# Reading an antibody interface with phasin

Phasin from Methylobacterium presents helices crowded with acidic and basic side chains, with a few nonpolar residues among them. Covering a charged group takes away its water, so a binder must repay that cost with salt bridges, hydrogen bonds or close packing.

Target sequence: MSTNSGPEAANDTRESAEKGIETARAAFSNLLSTARKVAEAVQTSTNTSQSTAGTAVNRGFDYAEQHIAATLDLAHKMVHAKDAKEAIGLQGEYMRSQIETLQAQAKELASLKPAPKG

Starting antibody Fv: VH: QVQLVQSGAEVKKPGSSVKVSCKASGYTFSRYYISWVRQAPGQGLEWMGRIDASYDITNYAQKFQGRVTITADKSTSTAYMELSSLRSEDTAVYYCARNLEKYSYYGAMAYWGQGTTVTVSS VL: QSVLTQPPSASGTPGQRVTISCSGSSSNLFFPGFNWYQQLPGTAPKLLIYDNNKRPRGVPDRFSGSKSGTSASLAISGLQSEDEADYYCAAWGINTSRVVFGGGIKLTVL

Here is the predicted structure of the unmutated complex.
């Protein structure tokens, strides 16, 4: 029978969760950095870094970083949520922000101009 | 009207310790991180560490690990930074700062105290 | 050793657009984004830009930020004499799990 599952146990769980989230952040960021370096090397060897396709690929990495960062920040905020009402509120704010971000990103991609000729 | 009010200037001898306070008002203290940042005369900003006021979980810059202790008192809405084994190089203005958004782990430091000058001299 | 590099100074005249840079290297990974702080002489820093390009309430839209890979830029349009200050970029260092500041750049308005 447990008689002490109060703040100390909750703090240990929260600290472990935050460390897990930070490990995931490092892994995702390293993966994205590696993928970006590979894409840059390909674009350099094919002289396509200035093309519309090359620009769109580079924007894609920036967008992926933005969305992963927002997800990880939500994960940290959820560790702090005091009850289900606060947790639902944090998720709602996240969803609205992500929809706005996706709309802005779609407009940016749709407005890309071909790279200058020459 | 978020406000962070820091304790007054201090003059310390090498080898001693200093403890700077940061009294917070205008918000729910336990829902935000408090960071400590210092600035030596004519130099740039240097992050020292922070505390999650909800759970007393701290992160320290490696340079200060072992010399800095950051604490929080929820009942008085006050954060503290103690720096031990002071050297002349620790002469600086010390700032506390609150994160912009509640619970935001990566958040920017949006609200700053007025600064506390600590002078370390023999 | 500076993990984020900024030029030591910059200048401009009223009404001009000035861009202030902040460079990381590929060996210094920064995630999720860059923040910018303005420090007027004799005062505490003020948050100017967060998450690369977002402005907190009260910051004029003539301040804008951007990021490209490991580098960040702050643009100030319609330069005013009150913009004369030190400007710092900052980011969360992936491998250190801590905040890193650039060395700062002194902007002079002539």
């Amino acid at each position: 029978m447990s008689t002490n599952s109060g703040p100390e146990a909750a703090n240990d769980t929260r600290e472990s969760a935050e460390k897990g989230i930070e490990t995931a952040r490092a892994a995702f960021s390293n993966l994205l950095s590696t993928a970006r370096k590979v894409a840059e090397a390909v674009q350099t060897s094919t002289n396509t870094s200035q093309s519309t396709a090359g620009t769109a690929v580079n924007r894609g990495f920036d967008y992926a970083e933005q969305h992963i960062a927002a997800t990880l920040d939500l994960a940290h905020k959820m560790v702090h949520a005091k009850d289900a009402k606060e947790a639902i509120g944090l998720q709602g704010e996240y969803m609205r922000s992500q929809i706005e971000t996706l709309q802005a990103q779609a407009k940016e991609l749709a407005s890309l101009k071909p790279a200058p000729k020459g | 009207q978020v406000q962070l009010v820091q304790s007054g200037a201090e003059v310390k001898k090498p080898g001693s310790s200093v403890k700077v306070s940061c009294k917070a008002s205008g918000y729910t203290f336990s829902r935000y991180y408090i960071s400590w940042v210092r600035q030596a005369p004519g130099q740039g900003l240097e992050w020292m560490g922070r505390i999650d006021a909800s759970y007393d979980i701290t992160n320290y810059a490696q340079k200060f690990q072992g010399r800095v202790t950051i604490t929080a008192d929820k009942s008085t809405s006050t954060a503290y930074m103690e720096l031990s084994s002071l050297r002349s190089e620790d002469t600086a203005v010390y700032y506390c700062a609150r994160n912009l958004e509640k619970y935001s782990y990566y958040g920017a430091m949006a609200y700053w105290g007025q600064g506390t000058t600590v002078t370390v001299s023999s | 050793q500076s993990v984020l590099t900024q030029p030591p100074s910059a200048s401009g005249t009223p009404g001009q657009r000035v861009t202030i840079s902040c460079s990381g290297s590929s060996s210094n990974l920064f995630f999720p984004g860059f923040n910018w702080y303005q420090q007027l002489p004799g005062t505490a820093p003020k948050l100017l830009i967060y998450d690369n390009n977002k402005r907190p309430r009260g910051v004029p839209d003539r301040f804008s930020g951007s990021k490209s890979g490991t580098s960040a830029s702050l643009a100030i349009s319609g330069l005013q004499s009150e913009d004369e200050a030190d400007y710092y970029c900052a980011a969360w260092g992936i491998n250190t799990s801590r905040v890193v500041f650039g060395g700062g750049i002194k902007l002079t308005v002539l």

All structures and binding outcomes here are computed predictions, not laboratory measurements. Numbering runs sequentially along each chain rather than following an antibody scheme. Each mutant is made from the running best, initially the starting design, and compared with it.

## CDR-L3 and CDR-H3

What does light-chain I94F do in CDR-L3?

Result: It underperforms the running best in silico by a wide margin. The isoleucine rests against target S29, while the mutant has no reliable predicted placement. A rigid aromatic ring may be too large for that space.

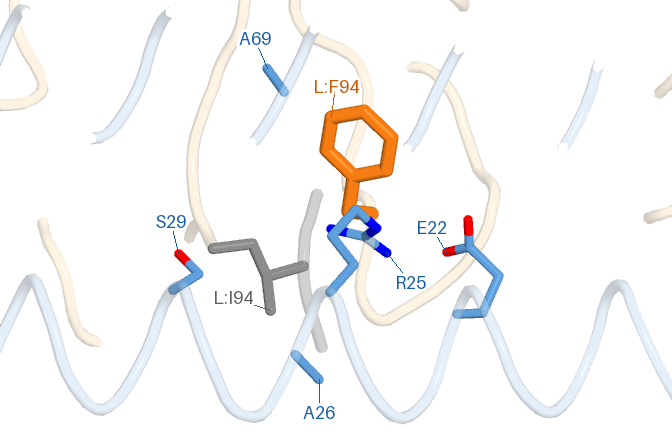
Light-chain I94F is overlaid on the earlier pose near target R25, A26 and S29, with the old side chain gray, the new one orange and target residues blue. In every panel, a dashed line is a polar contact in that particular model; the discussion ignores those that don't recur across predictions.

How does heavy-chain Y106Q fare in CDR-H3?

Result: This mutant greatly underperforms in silico. The tyrosine hydrogen-bonds to target E22 and R25 and also lies against L72, D73 and H76. With glutamine, the pose is uncertain. Glutamine can form hydrogen bonds, so the missing ingredient may be the ring's broad surface or its reach.

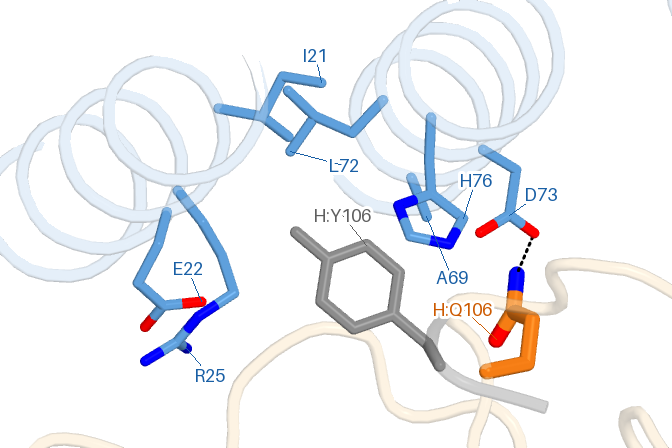
Heavy-chain Y106Q is shown with target E22, R25, L72, D73 and H76.

What follows from light-chain W92T in CDR-L3?

Result: In silico, it underperforms severely. The tryptophan only grazes target R25, yet the threonine mutant cannot be placed with confidence. So slight a contact does not explain the loss, though the ring might support neighbouring loops.

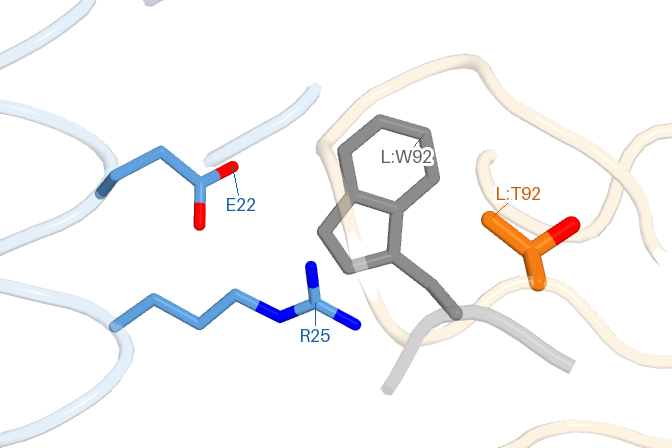
Light-chain W92T appears beside target E22 and R25.

How does light-chain G93E, next door, compare?

Result: The mutant underperforms in silico. The glycine has no persistent target contact, and the glutamate version has no dependable pose. Contacts offer no explanation, but the loop may need glycine's backbone freedom.

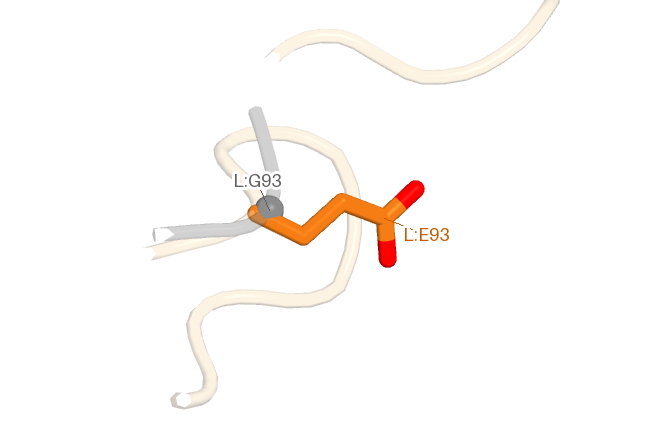
Light-chain G93E is overlaid on the earlier pose, with no target residue near enough to draw.

## CDR-L1

What is the effect of light-chain P32S?

Result: It underperforms heavily in silico. The proline brushes target A69, and with serine the placement becomes doubtful. Proline restricts the backbone, so its value may lie in shaping the loop.

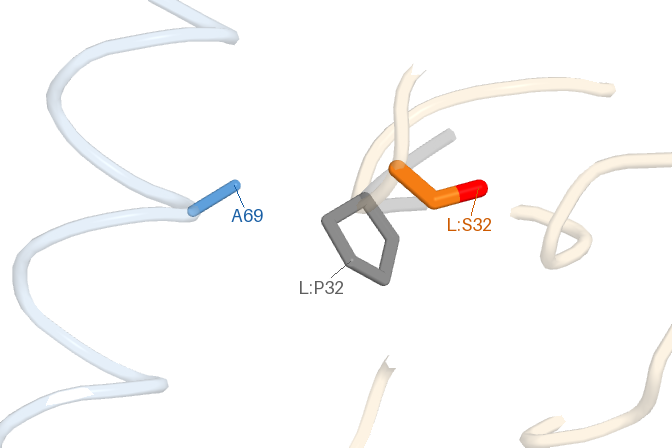
Light-chain P32S is shown beside target A69.

And light-chain P32W, at the same position?

Result: This mutation also underperforms the running best in silico, though less sharply. No trustworthy pose shows what replaces the light contact with target A69. Losses with both a small and a large residue suggest that proline's geometry matters more than size.

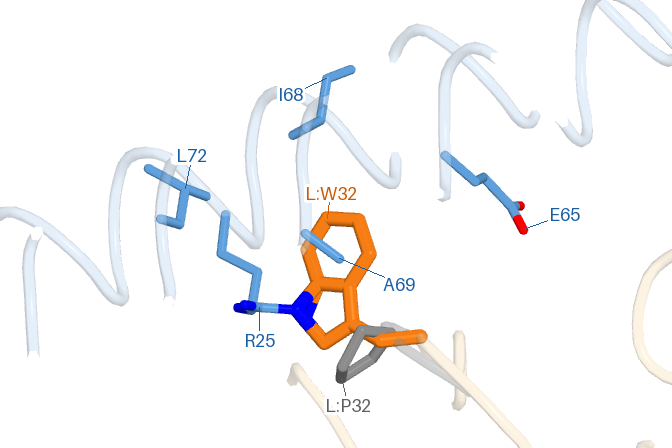
Light-chain P32W appears with target R25, E65, I68, A69 and L72.

What does light-chain F30G do in this loop?

Result: It outperforms the running best in silico by a wide margin and is carried forward. The phenylalanine has no lasting target contact, and the glycine merely skims target E65. The gains lie elsewhere: new backbone hydrogen bonds link light-chain F31 and G93 to target R25, and heavy-chain Y55 to target N11. Removing bulk, or freeing the backbone, probably lets nearby residues settle against the helices.

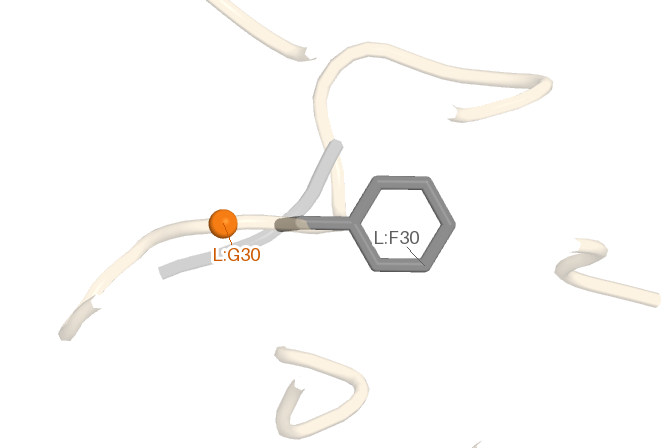
Light-chain F30G is shown with no target residue close enough to draw.

## CDR-H3 and CDR-L1

How does heavy-chain S104K fare in CDR-H3?

Result: It underperforms the new running best in silico. The serine hydrogen-bonds to target D73. Lysine could in principle pair with that acid, but the binder takes a different pose, where the lysine hydrogen-bonds to target N30 and contacts S33. The original site may lack room for a long side chain.

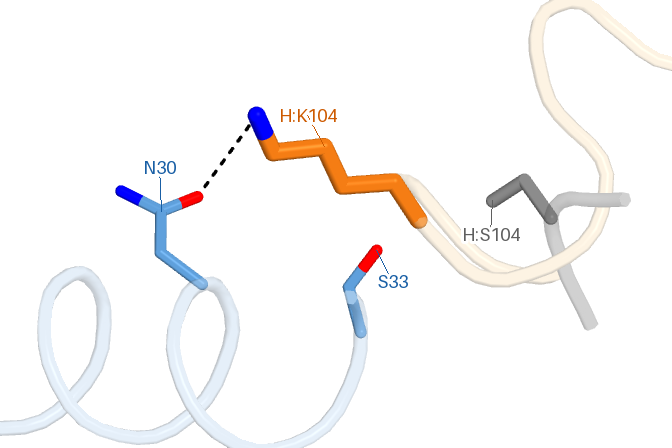
Heavy-chain S104K appears near target N30 and S33, with the old binder overlaid on the new pose.

What happens with light-chain F31Q in CDR-L1?

Result: The mutant greatly underperforms in silico. The phenylalanine nestles among target F28, I68, A69 and L72, also touching R25, S29 and E65. Glutamine, in an altered pose, only grazes target S97 and T101. A polar amide is probably a poor cover for the nonpolar patch.

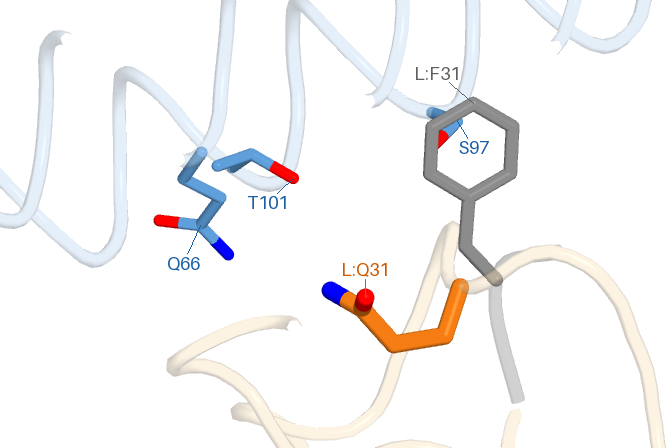
Light-chain F31Q is shown near target Q66, S97 and T101, with the old binder overlaid on the new pose.

How does heavy-chain Y103H in CDR-H3 compare?

Result: In silico, it underperforms by a large margin. The tyrosine lies against target K77, H80, E86 and L90 and hydrogen-bonds to E86. Histidine scarcely reaches target K77 and E86, and heavy-chain Y55 loses its hydrogen bond to target R14. The smaller ring appears too short to span this site.

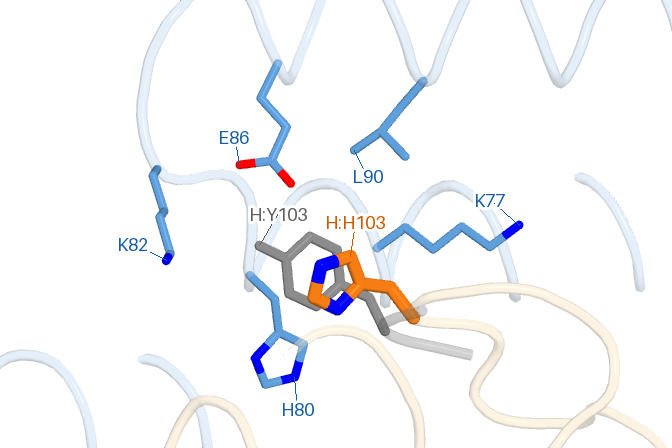
Heavy-chain Y103H appears with target K77, H80, E86 and L90.

What follows from light-chain G30R in CDR-L1?

Result: It underperforms severely in silico. Glycine's faint contact with target E65 gives way to an arginine salt bridge with target E15 in another pose. Both arginine and phenylalanine trail glycine, suggesting that this position needs smallness or flexibility.

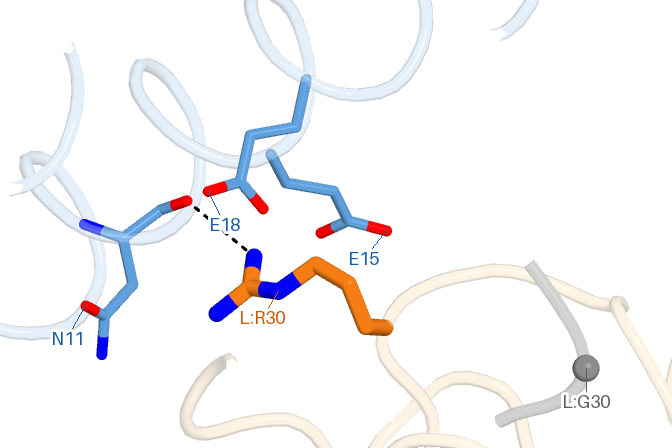
Light-chain G30R is shown near target N11, E15 and E18, with the old binder overlaid on the new pose.

## Across the heavy-chain loops

What does heavy-chain D52R do in CDR-H2?

Result: This mutant underperforms heavily in silico. The aspartate touches and hydrogen-bonds to target H80, but sits near the like charge of target E18. Arginine forms a salt bridge with E18, and the pose changes. Preserving the fit at H80 may matter more than relieving the repulsion.

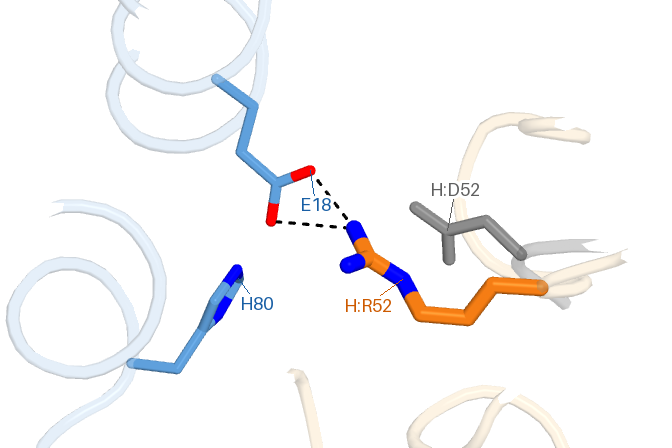
Heavy-chain D52R appears near target E18 and H80, with the old binder overlaid on the new pose.

What is the effect of heavy-chain Y105M in CDR-H3?

Result: It greatly underperforms in silico. The tyrosine presses against target E18, E22 and H76, whereas the methionine mutant has no reliable placement. A flexible chain probably cannot reproduce the ring's flat packing surface.

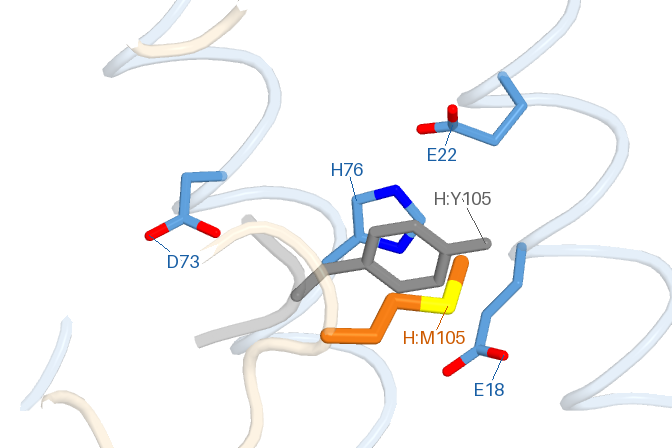
Heavy-chain Y105M is overlaid on the earlier pose beside target E18, E22, D73 and H76.

How does heavy-chain Y33R fare in CDR-H1?

Result: The mutation underperforms in silico. In the running best, the tyrosine lightly touches target E18 and H80. The arginine, in a different pose, pairs with target D62 but approaches the positive target R59. The added charge may favor a less suitable placement.

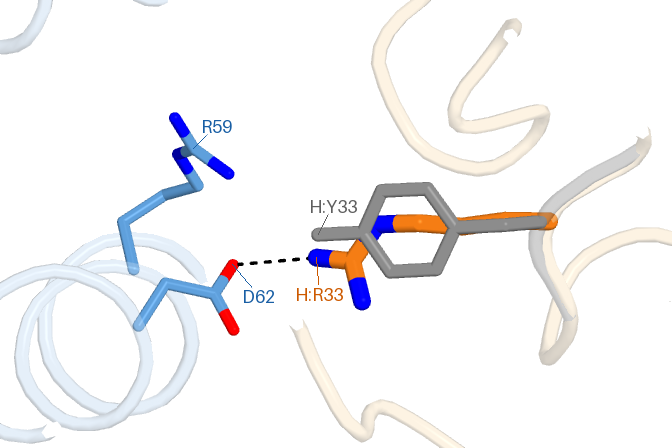
Heavy-chain Y33R is shown near target R59 and D62, with the old binder overlaid on the new pose.

What happens with heavy-chain I57T in CDR-H2?

Result: It outperforms in silico and becomes the running best. The isoleucine sits against target E15, which threonine hardly reaches. Elsewhere, heavy-chain K102 gains contact with target L90 and light-chain N53 hydrogen-bonds to target Q66, while heavy-chain Y55 loses its packing against target N11. A smaller, polar residue may suit this acidic edge and allow the interface to adjust.

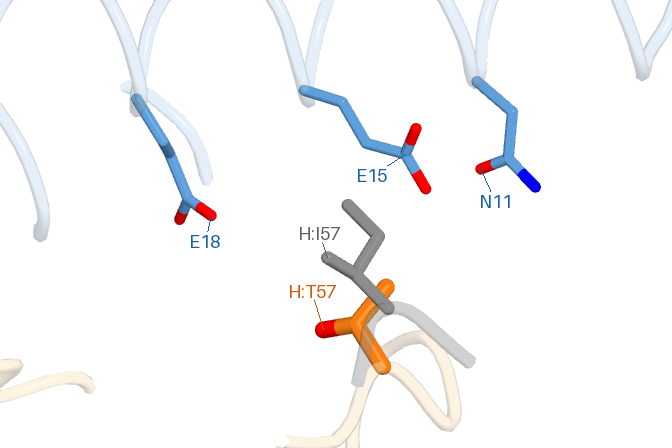
Heavy-chain I57T appears with target N11, E15 and E18.

How does heavy-chain S104E in CDR-H3 compare?

Result: In silico, it underperforms the running best by a wide margin. Serine's hydrogen bond to target D73 is lost as the binder repositions, with glutamate hydrogen-bonding to target S33 and forming a salt bridge with K37. As with lysine, length may be the obstacle, and repulsion from D73 could add to it.

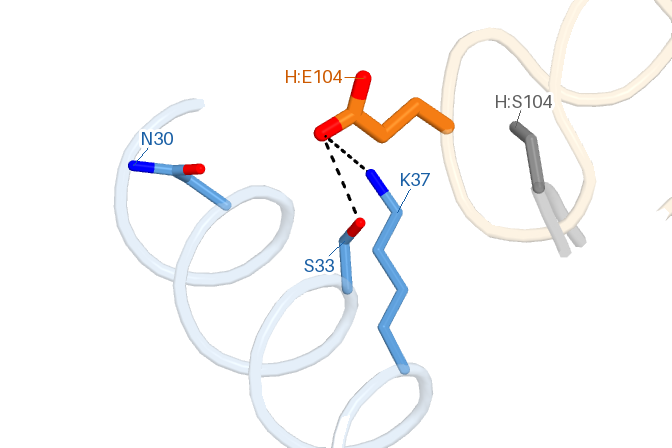
Heavy-chain S104E is shown near target N30, S33 and K37, with the old binder overlaid on the new pose.

## The whole interface

The overall best design carries light-chain F30G and heavy-chain I57T, and it far outperforms the start in silico, with a confidently predicted interface.

Final sequence: VH: QVQLVQSGAEVKKPGSSVKVSCKASGYTFSRYYISWVRQAPGQGLEWMGRIDASYDTTNYAQKFQGRVTITADKSTSTAYMELSSLRSEDTAVYYCARNLEKYSYYGAMAYWGQGTTVTVSS VL: QSVLTQPPSASGTPGQRVTISCSGSSSNLGFPGFNWYQQLPGTAPKLLIYDNNKRPRGVPDRFSGSKSGTSASLAISGLQSEDEADYYCAAWGINTSRVVFGGGIKLTVL

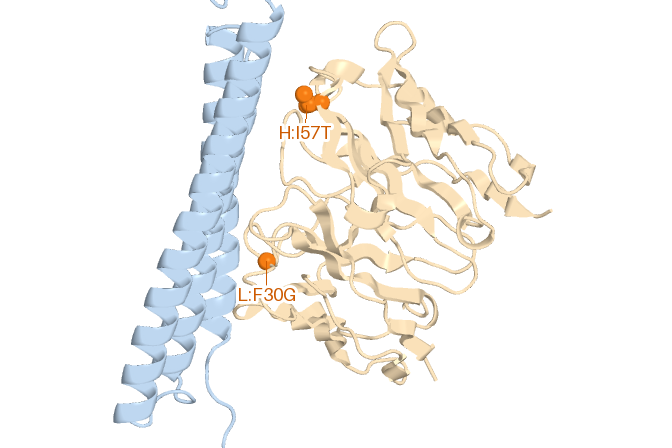
The final complex has the target in pale blue and the binder in pale orange, with orange spheres marking light-chain F30G and heavy-chain I57T.

The predictions favor aromatic rings at the main contacts. Light-chain F31 covers the nonpolar patch around target F28, I68 and A69. Heavy-chain Y103, Y105 and Y106 lie on the more polar surface around target E22, H76, H80 and E86, where tyrosine offers both packing and hydrogen bonding.

They also favor short polar side chains nearby: heavy-chain S104 for target D73, heavy-chain D52 for target H80, and heavy-chain T57 beside target E15. Light-chain G30, P32, W92 and G93 are preferred, probably for loop shape, and light-chain position 94 does better with isoleucine than with phenylalanine.

The modelled interface includes salt bridges from heavy-chain R31 to target E86, heavy-chain E101 to target K77, and light-chain K67 to target D62 and E65, although no mutant tests them. Every charged replacement tried underperforms in silico, even when it finds a partner. The predictions therefore favor keeping the contact rings, avoiding bulk at light-chain position 30, and not trading short polar residues for long charged ones.